# Nanobody substitutions against the resolvase RusA

The target was RusA, a prophage-encoded Holliday junction resolvase.

Target sequence: MNEVKIIIFDIPPSNNKYMGNSHSFHEYRVEKQKWEWLVRSAIKKRPNRPFKKAEVIIEYFFGDRKRRDPDNYSGKFLLDGLTKCGILEDDSFENIQLNLKGNYDKKNPRTEITVKEVN

Starting nanobody, numbered sequentially: DVQLVESGGGLVQPGGSLRLSCAASGFTSSLKTQGWFRQAPGKEREFIGAIVVSIGKAYYAVSEKGRFTISRDNSKNTLYLQMNSLRPEDTAVYYCAAVWVYIISNNPDDWDYWGQGTLVTVSS

Here is the predicted structure of the unmutated complex.
């Protein structure tokens, strides 16, 4: 069973940053491109074939203990990046089970993404 | 270039312990992740676990049951595998591996550098 963990020493912004009265379509697009690049840089080469079915576990290690709700850290940019970089065939409910975890690490704030192929 | 050299293998009785070492030399500052695999006779290489050098955190294969501990001495550029409560089914060639990205993969093809291996035999 194929499994890969990717570690990115950054944490995506809360979904709230781009909601409501935000005028920043360009900021959203720039952030999306940044995260695609971060995911691509963590992977030297793509699998020969994307995973058709996968469990995706995203664990955030925040640098502080500020309250964060899981629905604001759904992993939208990460999942899009995994799909565009060829790890996932797609990030729909038919393709993935998504698990979100939050943790604390003041010394090494980071995002850990585990992708487990499912038959 | 990077060279990895394993040592510490040998014959050990069931229930015994061994510590394997993997000394890294050459252009080692680029290595982000180092790990251990093993290959029993007639089987595929099996991922044991890995350590992310910059943070010193070890990550283990899901099948690993807590008998093995991975650590690293950064001053010596040396990776360790402490194996306790050894069983005959732990008999294998143990390989050190490394990669220049922050990835932990159970697929051997995702790793850039490999040692030649050290044999561990667990037998009464």
């Amino acid at each position: 069973m194929n499994e890969v963990k990717i570690i990115i020493f950054d944490i995506p912004p809360s979904n709230n940053k781009y909601m409501g009265n935000s005028h920043s379509f360009h900021e959203y697009r720039v952030e999306k491109q940044k995260w695609e690049w971060l995911v691509r840089s963590a992977i030297k080469k793509r699998p020969n074939r994307p995973f058709k079915k996968a469990e995706v576990i995203i664990e955030y290690f925040f640098g502080d203990r500020k309250r964060r709700d899981p629905d604001n850290y759904s992993g939208k940019f990460l999942l899009d990046g995994l799909t565009k970089c060829g790890i996932l065939e797609d990030d729909s409910f038919e393709n993935i089970q998504l698990n979100l975890k939050g943790n604390y690490d003041k010394k090494n704030p980071r995002t850990e993404i585990t992708v487990k192929e499912v038959n | 270039d990077v060279q990895l050299v394993e040592s510490g293998g040998g014959l050990v009785q069931p229930g015994g312990s061994l510590r394997l070492s993997c000394a890294a030399s050459g252009f080692t500052s680029s290595l982000k992740t180092q790990g251990w695999f093993r290959q029993a006779p007639g089987k595929e290489r099996e991922f044991i676990g890995a350590i992310v050098v910059s943070i010193g955190k070890a990550y283990y294969a899901v099948s690993e049951k807590g008998r093995f501990t991975i650590s690293r001495d950064n001053s010596k550029n040396t990776l360790y595998l402490q194996m306790n409560s050894l069983r005959p089914e732990d008999t294998a060639v143990y390989y050190c591996a490394a990669v220049w990205v922050y990835i932990i993969s159970n697929n051997p093809d995702d790793w850039d550098y490999w040692g030649q291996g050290t044999l561990v035999t667990v037998s009464s």

Every structure and binding outcome described here was computed, and none was measured.

## Step 1: Y102L

The predicted effect of Y102L on binding was strongly negative relative to the template, the best design so far. In CDR3, Y102 had rested against the target's I7 and F9 and formed a backbone hydrogen bond with I7. The variant could not be placed reliably on RusA. Since leucine can make the same backbone bond, the missing ring was the likelier cause.

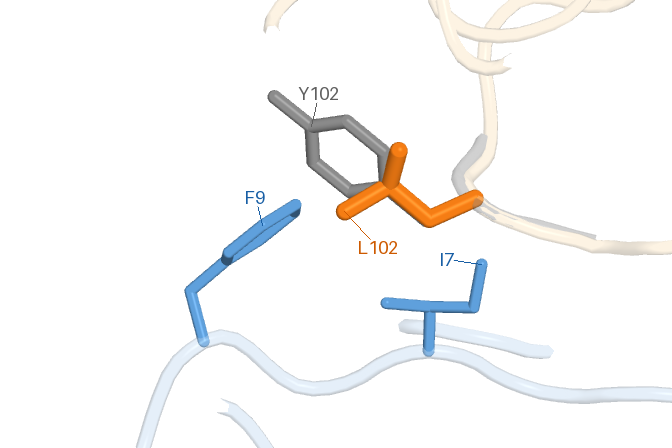
Y102L overlaid on the template pose by target I7 and F9, with the old side chain gray, the new one orange and target residues blue. Only one of the repeated predictions is pictured each time, with dashes for its possible hydrogen bonds; the discussion ignores those that don't recur across predictions.

## Step 2: Y59M

Where Y59M was made, predicted affinity fell sharply. Y59 in CDR2 had contacted the target's K5, I7 and E112 and hydrogen-bonded to E112. Methionine offers neither a flat ring nor a hydroxyl, which may explain why no convincing complex emerged.

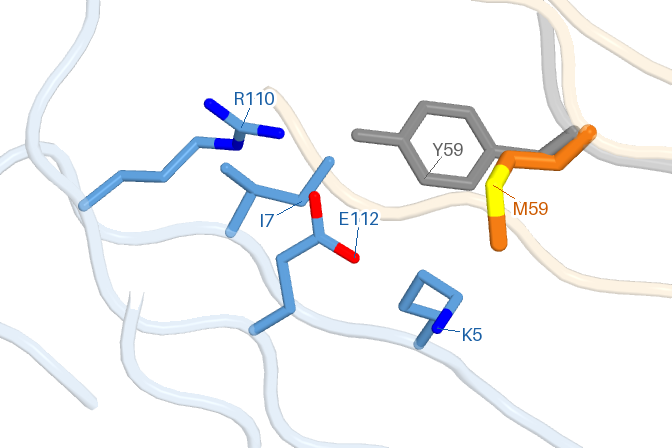
Y59M overlaid on the template pose by target K5, I7, R110 and E112.

## Step 3: S105M

S105M was predicted to give a much worse binder, with no dependable placement. S105 in CDR3 had only grazed the target's E3 and V4, so lost contacts explained little. A longer side chain may have lacked room.

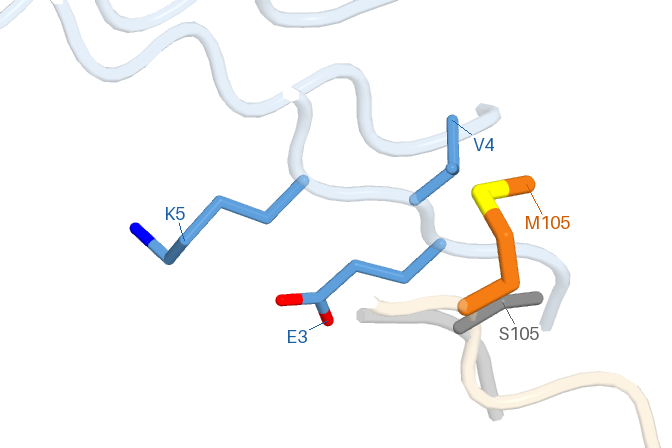
S105M overlaid on the template pose by target E3, V4 and K5.

## Step 4: N106Y

In terms of modelled binding, N106Y made the nanobody far inferior to the template. N106 in CDR3 had hydrogen-bonded to the backbone of the target's M1 and E3. A compact amide suits exposed backbone, and the bulky ring probably could not reproduce that fit.

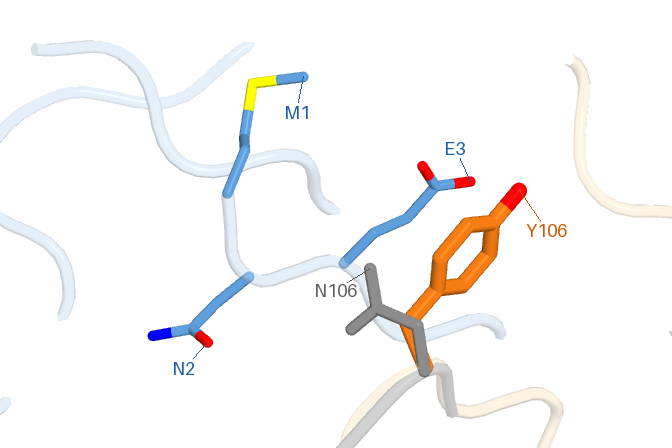
N106Y overlaid on the template pose by target M1, N2 and E3.

## Step 5: I55L/Y59A

The I55L/Y59A variant was a much weaker predicted binder than the template. I55 in CDR2 had leaned on the target's F9, N108 and R110. Leucine changed its branching, while alanine removed the ring and hydroxyl at binder position 59. Step 2 made the tyrosine loss a plausible cause, but neither substitution was tested alone.

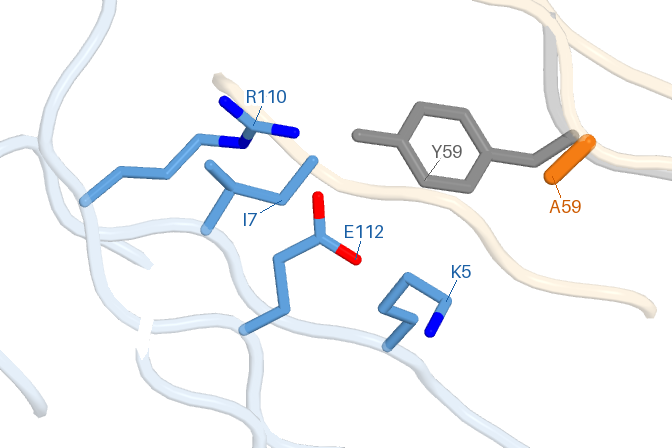
Y59A overlaid on the template pose by target K5, I7, R110 and E112.

## Step 6: V99P

With V99P applied, contact with the target was expected to weaken greatly. V99, at the base of CDR3, had merely brushed the target's K44. Proline restricts the backbone and removes its amide hydrogen, so it may have distorted the loop.

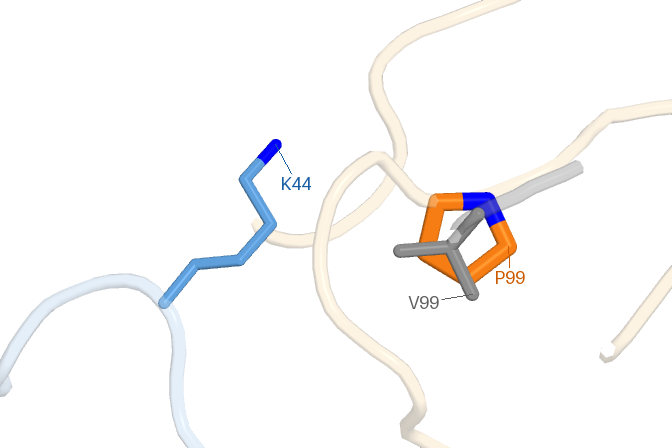
V99P overlaid on the template pose by target K44.

## Step 7: N106R

The computed effect of N106R was strongly negative. Arginine might seem a good partner for the target's E3, but the binder's asparagine had made its hydrogen bonds to backbone atoms. As with tyrosine, the replacement was probably too large for that arrangement.

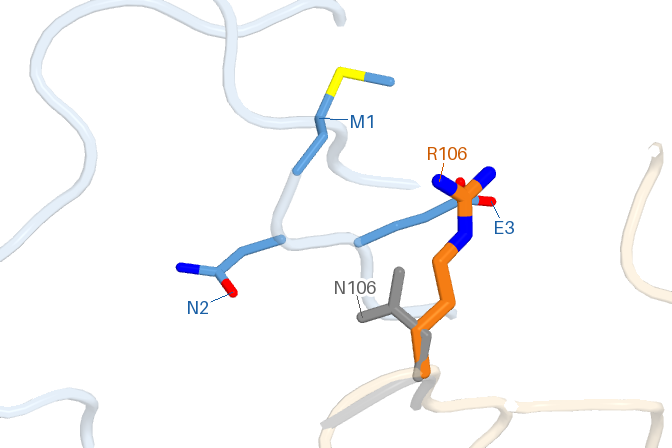
N106R overlaid on the template pose by target M1, N2 and E3.

## Step 8: D109W

With D109W, predicted affinity dropped steeply. D109 in CDR3 had only marginal contact with the target's K45, too little to explain the result. The large indole may have disturbed the loop.

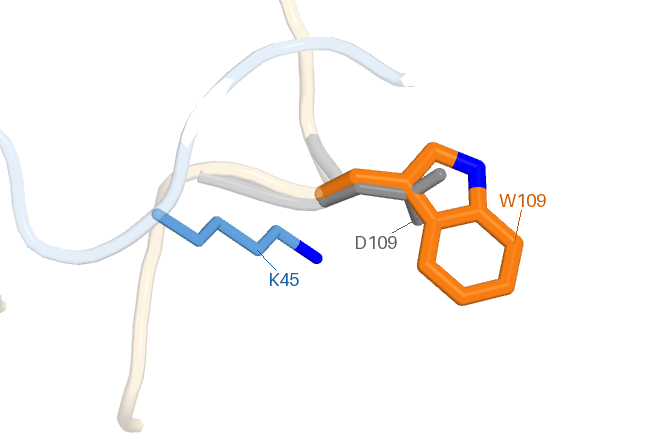
D109W overlaid on the template pose by target K45.

## Step 9: V99L/Y102G

V99L/Y102G came out as a far worse predicted binder, so the starting design remained the template. Glycine removed the ring that had covered the target's I7 and F9 and likely loosened CDR3. That agreed with step 1, although V99L, near the target's K44, could also have contributed.

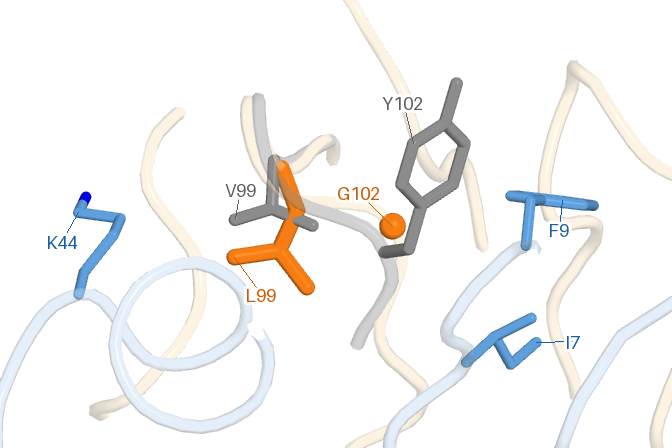
V99L/Y102G overlaid on the template pose by target I7, F9 and K44.

## Step 10: I103L

In predicted binding, I103L made the nanobody superior to the template, and it was carried forward. Both side chains at this CDR3 position lay against the target's V4. Nearby, the binder's I104 gained contact with target I7 and its N106 with target N2, while its Y59 lost contact with I7. Moving the branch point away from the backbone may have let the loop settle better.

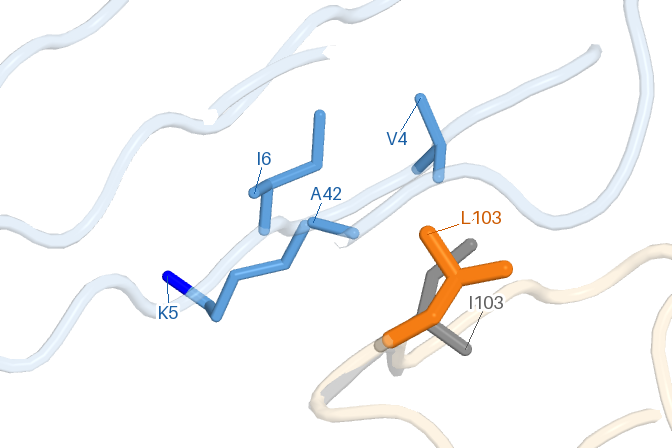
I103L beside target V4, K5, I6 and A42.

## Step 11: V99N/D110L

The V99N/D110L variant was a stronger predicted binder and became the template. In CDR3, V99 had by now rested on the target's K44, whereas N99 made no consistent contact. D110 had only skimmed the target's K44 and K45, but L110 lay against K45 and R46. Lysine and arginine have long hydrocarbon stems that can accommodate a hydrophobic partner.

The binder also gained a contact from V52 to target I7, a hydrogen bond from S105 to the target's E3 backbone, and another from the W111 backbone to target K45. Its L103 and I104 lost their packing against target V4 and I7, respectively. Neither substitution could be credited alone.

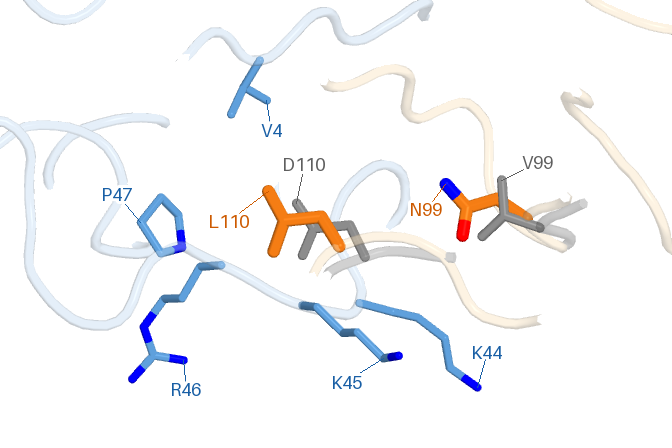
V99N/D110L beside target V4, K44, K45, R46 and P47.

## Step 12: S105Y/N106T

When S105Y/N106T was applied, modelled binding weakened drastically. Both original residues had hydrogen-bonded to the target's N-terminal backbone, S105 at E3 and N106 at M1 and E3. Tyrosine's bulk, threonine's shorter reach or both probably disrupted that network.

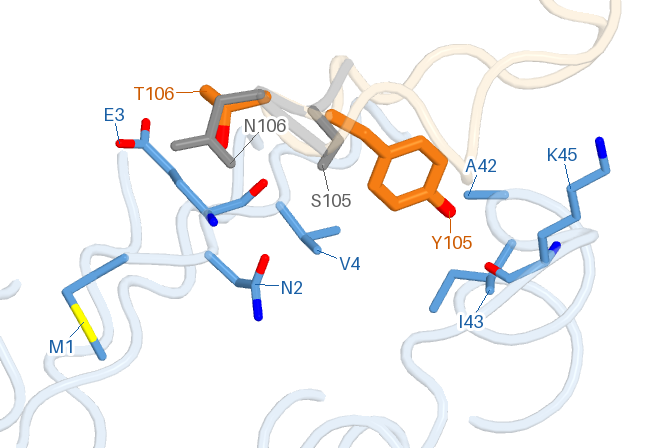
S105Y/N106T overlaid on the template pose by target M1 to V4, A42, I43 and K45.

## Step 13: Y59V/L103I

The predicted effect of Y59V/L103I was strongly negative. Valine removed the ring that had met the target's K5 and the hydroxyl suited to E112. L103, which lightly touched target residues including V4, I6 and A42, reverted to the isoleucine disfavored in step 10. Both changes may have hurt.

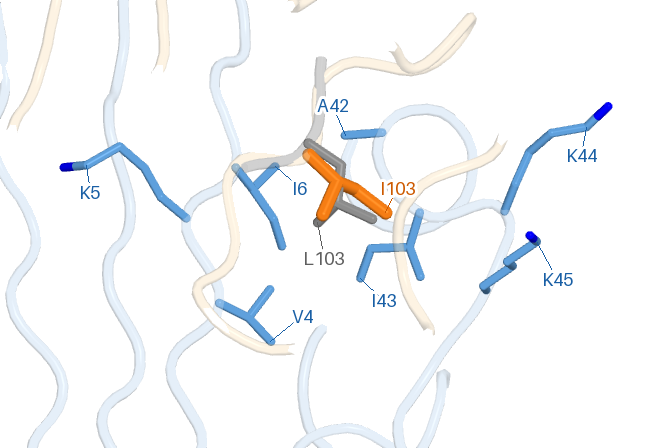
L103I overlaid on the template pose by target V4 to I6 and A42 to K45.

## Step 14: D109G

Where D109G was made, predicted affinity was roughly preserved, and the template kept D109. Glycine, like aspartate, only grazed the target's K45. The charge appeared dispensable here, suggesting that bulk had been the problem in step 8, albeit on an earlier template.

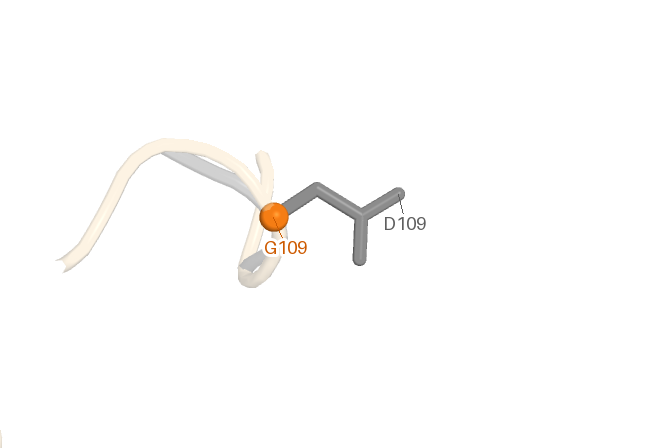
D109G, with no target residue close enough to draw.

## Step 15: N106R/D112Y

N106R/D112Y was computed to be a much worse binder, without a trustworthy placement. It repeated the substitution from step 7 and removed the CDR3 carboxylate then forming a salt bridge with the target's K45. N106R might have explained the whole decline, leaving the cost of D112Y unknown.

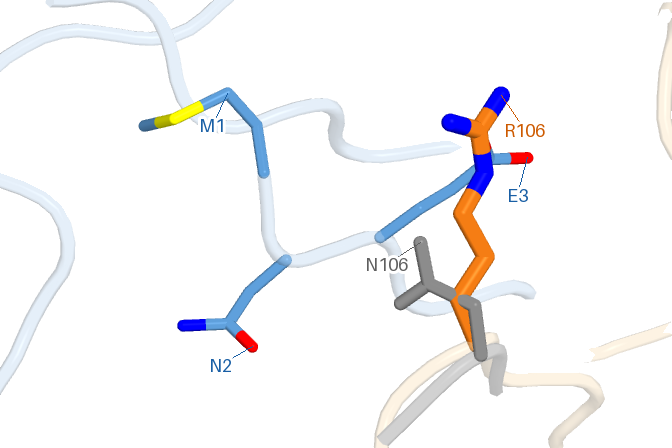
N106R overlaid on the template pose by target M1, N2 and E3.

## Step 16: W100T

For modelled binding, W100T was superior to the template and was kept. W100 in CDR3 had pressed against the target's K44. Threonine hydrogen-bonded to that lysine instead, and the binder's D112 regained a salt bridge with it that the starting design had had. The smaller residue may have given K44 better access to polar partners.

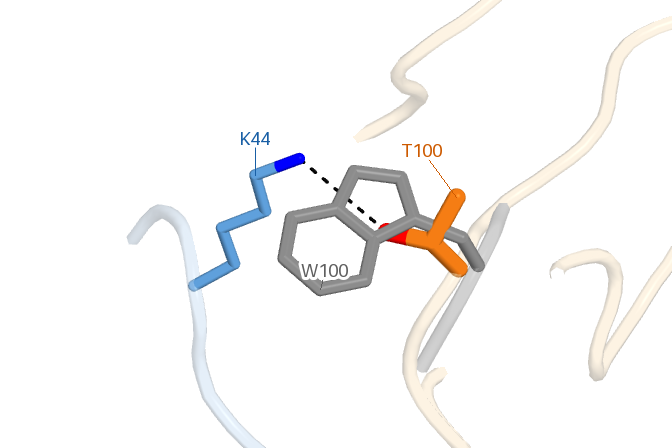
W100T beside target K44.

## Step 17: L110F

The L110F variant was about level with the template in predicted binding, so L110 stayed. Phenylalanine kept the contacts with the target's K45 and R46 and added V4 and P47. The binder's L103 also reached target I43, and its N107 hydrogen-bonded to target N2. Why these additions brought no clear gain was not apparent.

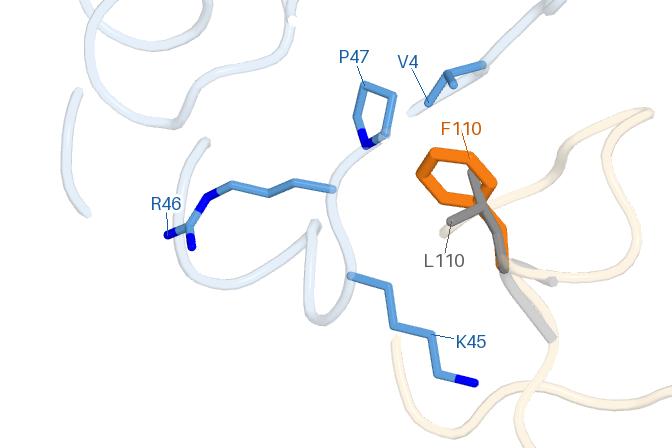
L110F beside target V4, K45, R46 and P47.

## The final design and what RusA asked of a binder

The best design, from step 16, carried V99N/W100T/I103L/D110L. Its interface was confidently modelled, and it was predicted to bind far better than the start.

Final sequence: DVQLVESGGGLVQPGGSLRLSCAASGFTSSLKTQGWFRQAPGKEREFIGAIVVSIGKAYYAVSEKGRFTISRDNSKNTLYLQMNSLRPEDTAVYYCAANTVYLISNNPDLWDYWGQGTLVTVSS

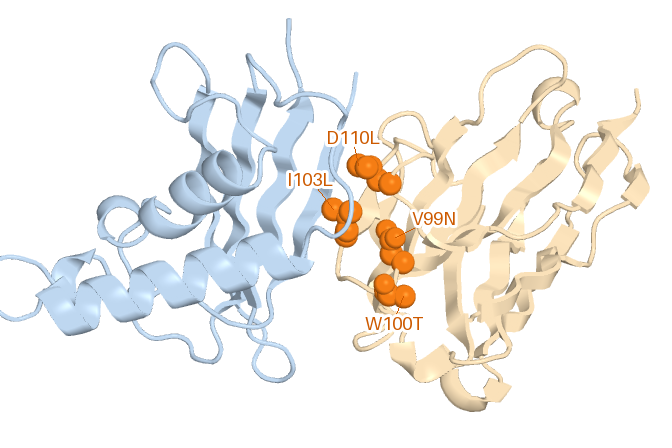
The final complex, with the target pale blue, the binder pale orange and side chains differing from the start as orange spheres.

The predictions favored a CDR3 that paired with the target's N-terminal strand, through backbone bonds from binder Y102 to target I7 and binder I104 to target K5. Along this stretch they preferred an aromatic ring at 102, leucine over isoleucine at 103, and small, polar S105 and N106. In CDR2, they favored keeping Y59 against the target's K5 and E112. The binder's V52 and I55 added hydrophobic contacts and its K57 a salt bridge to target E112, though none was tested alone.

Around the target's basic K44 to R46 loop, the favored binder combined a small hydrogen-bonding residue at 100, a hydrophobic leucine or phenylalanine at 110, and an acid at 112. The predictions argued against proline at 99, bulky residues at 105, 106 or 109, and aliphatic replacements for Y59 or Y102.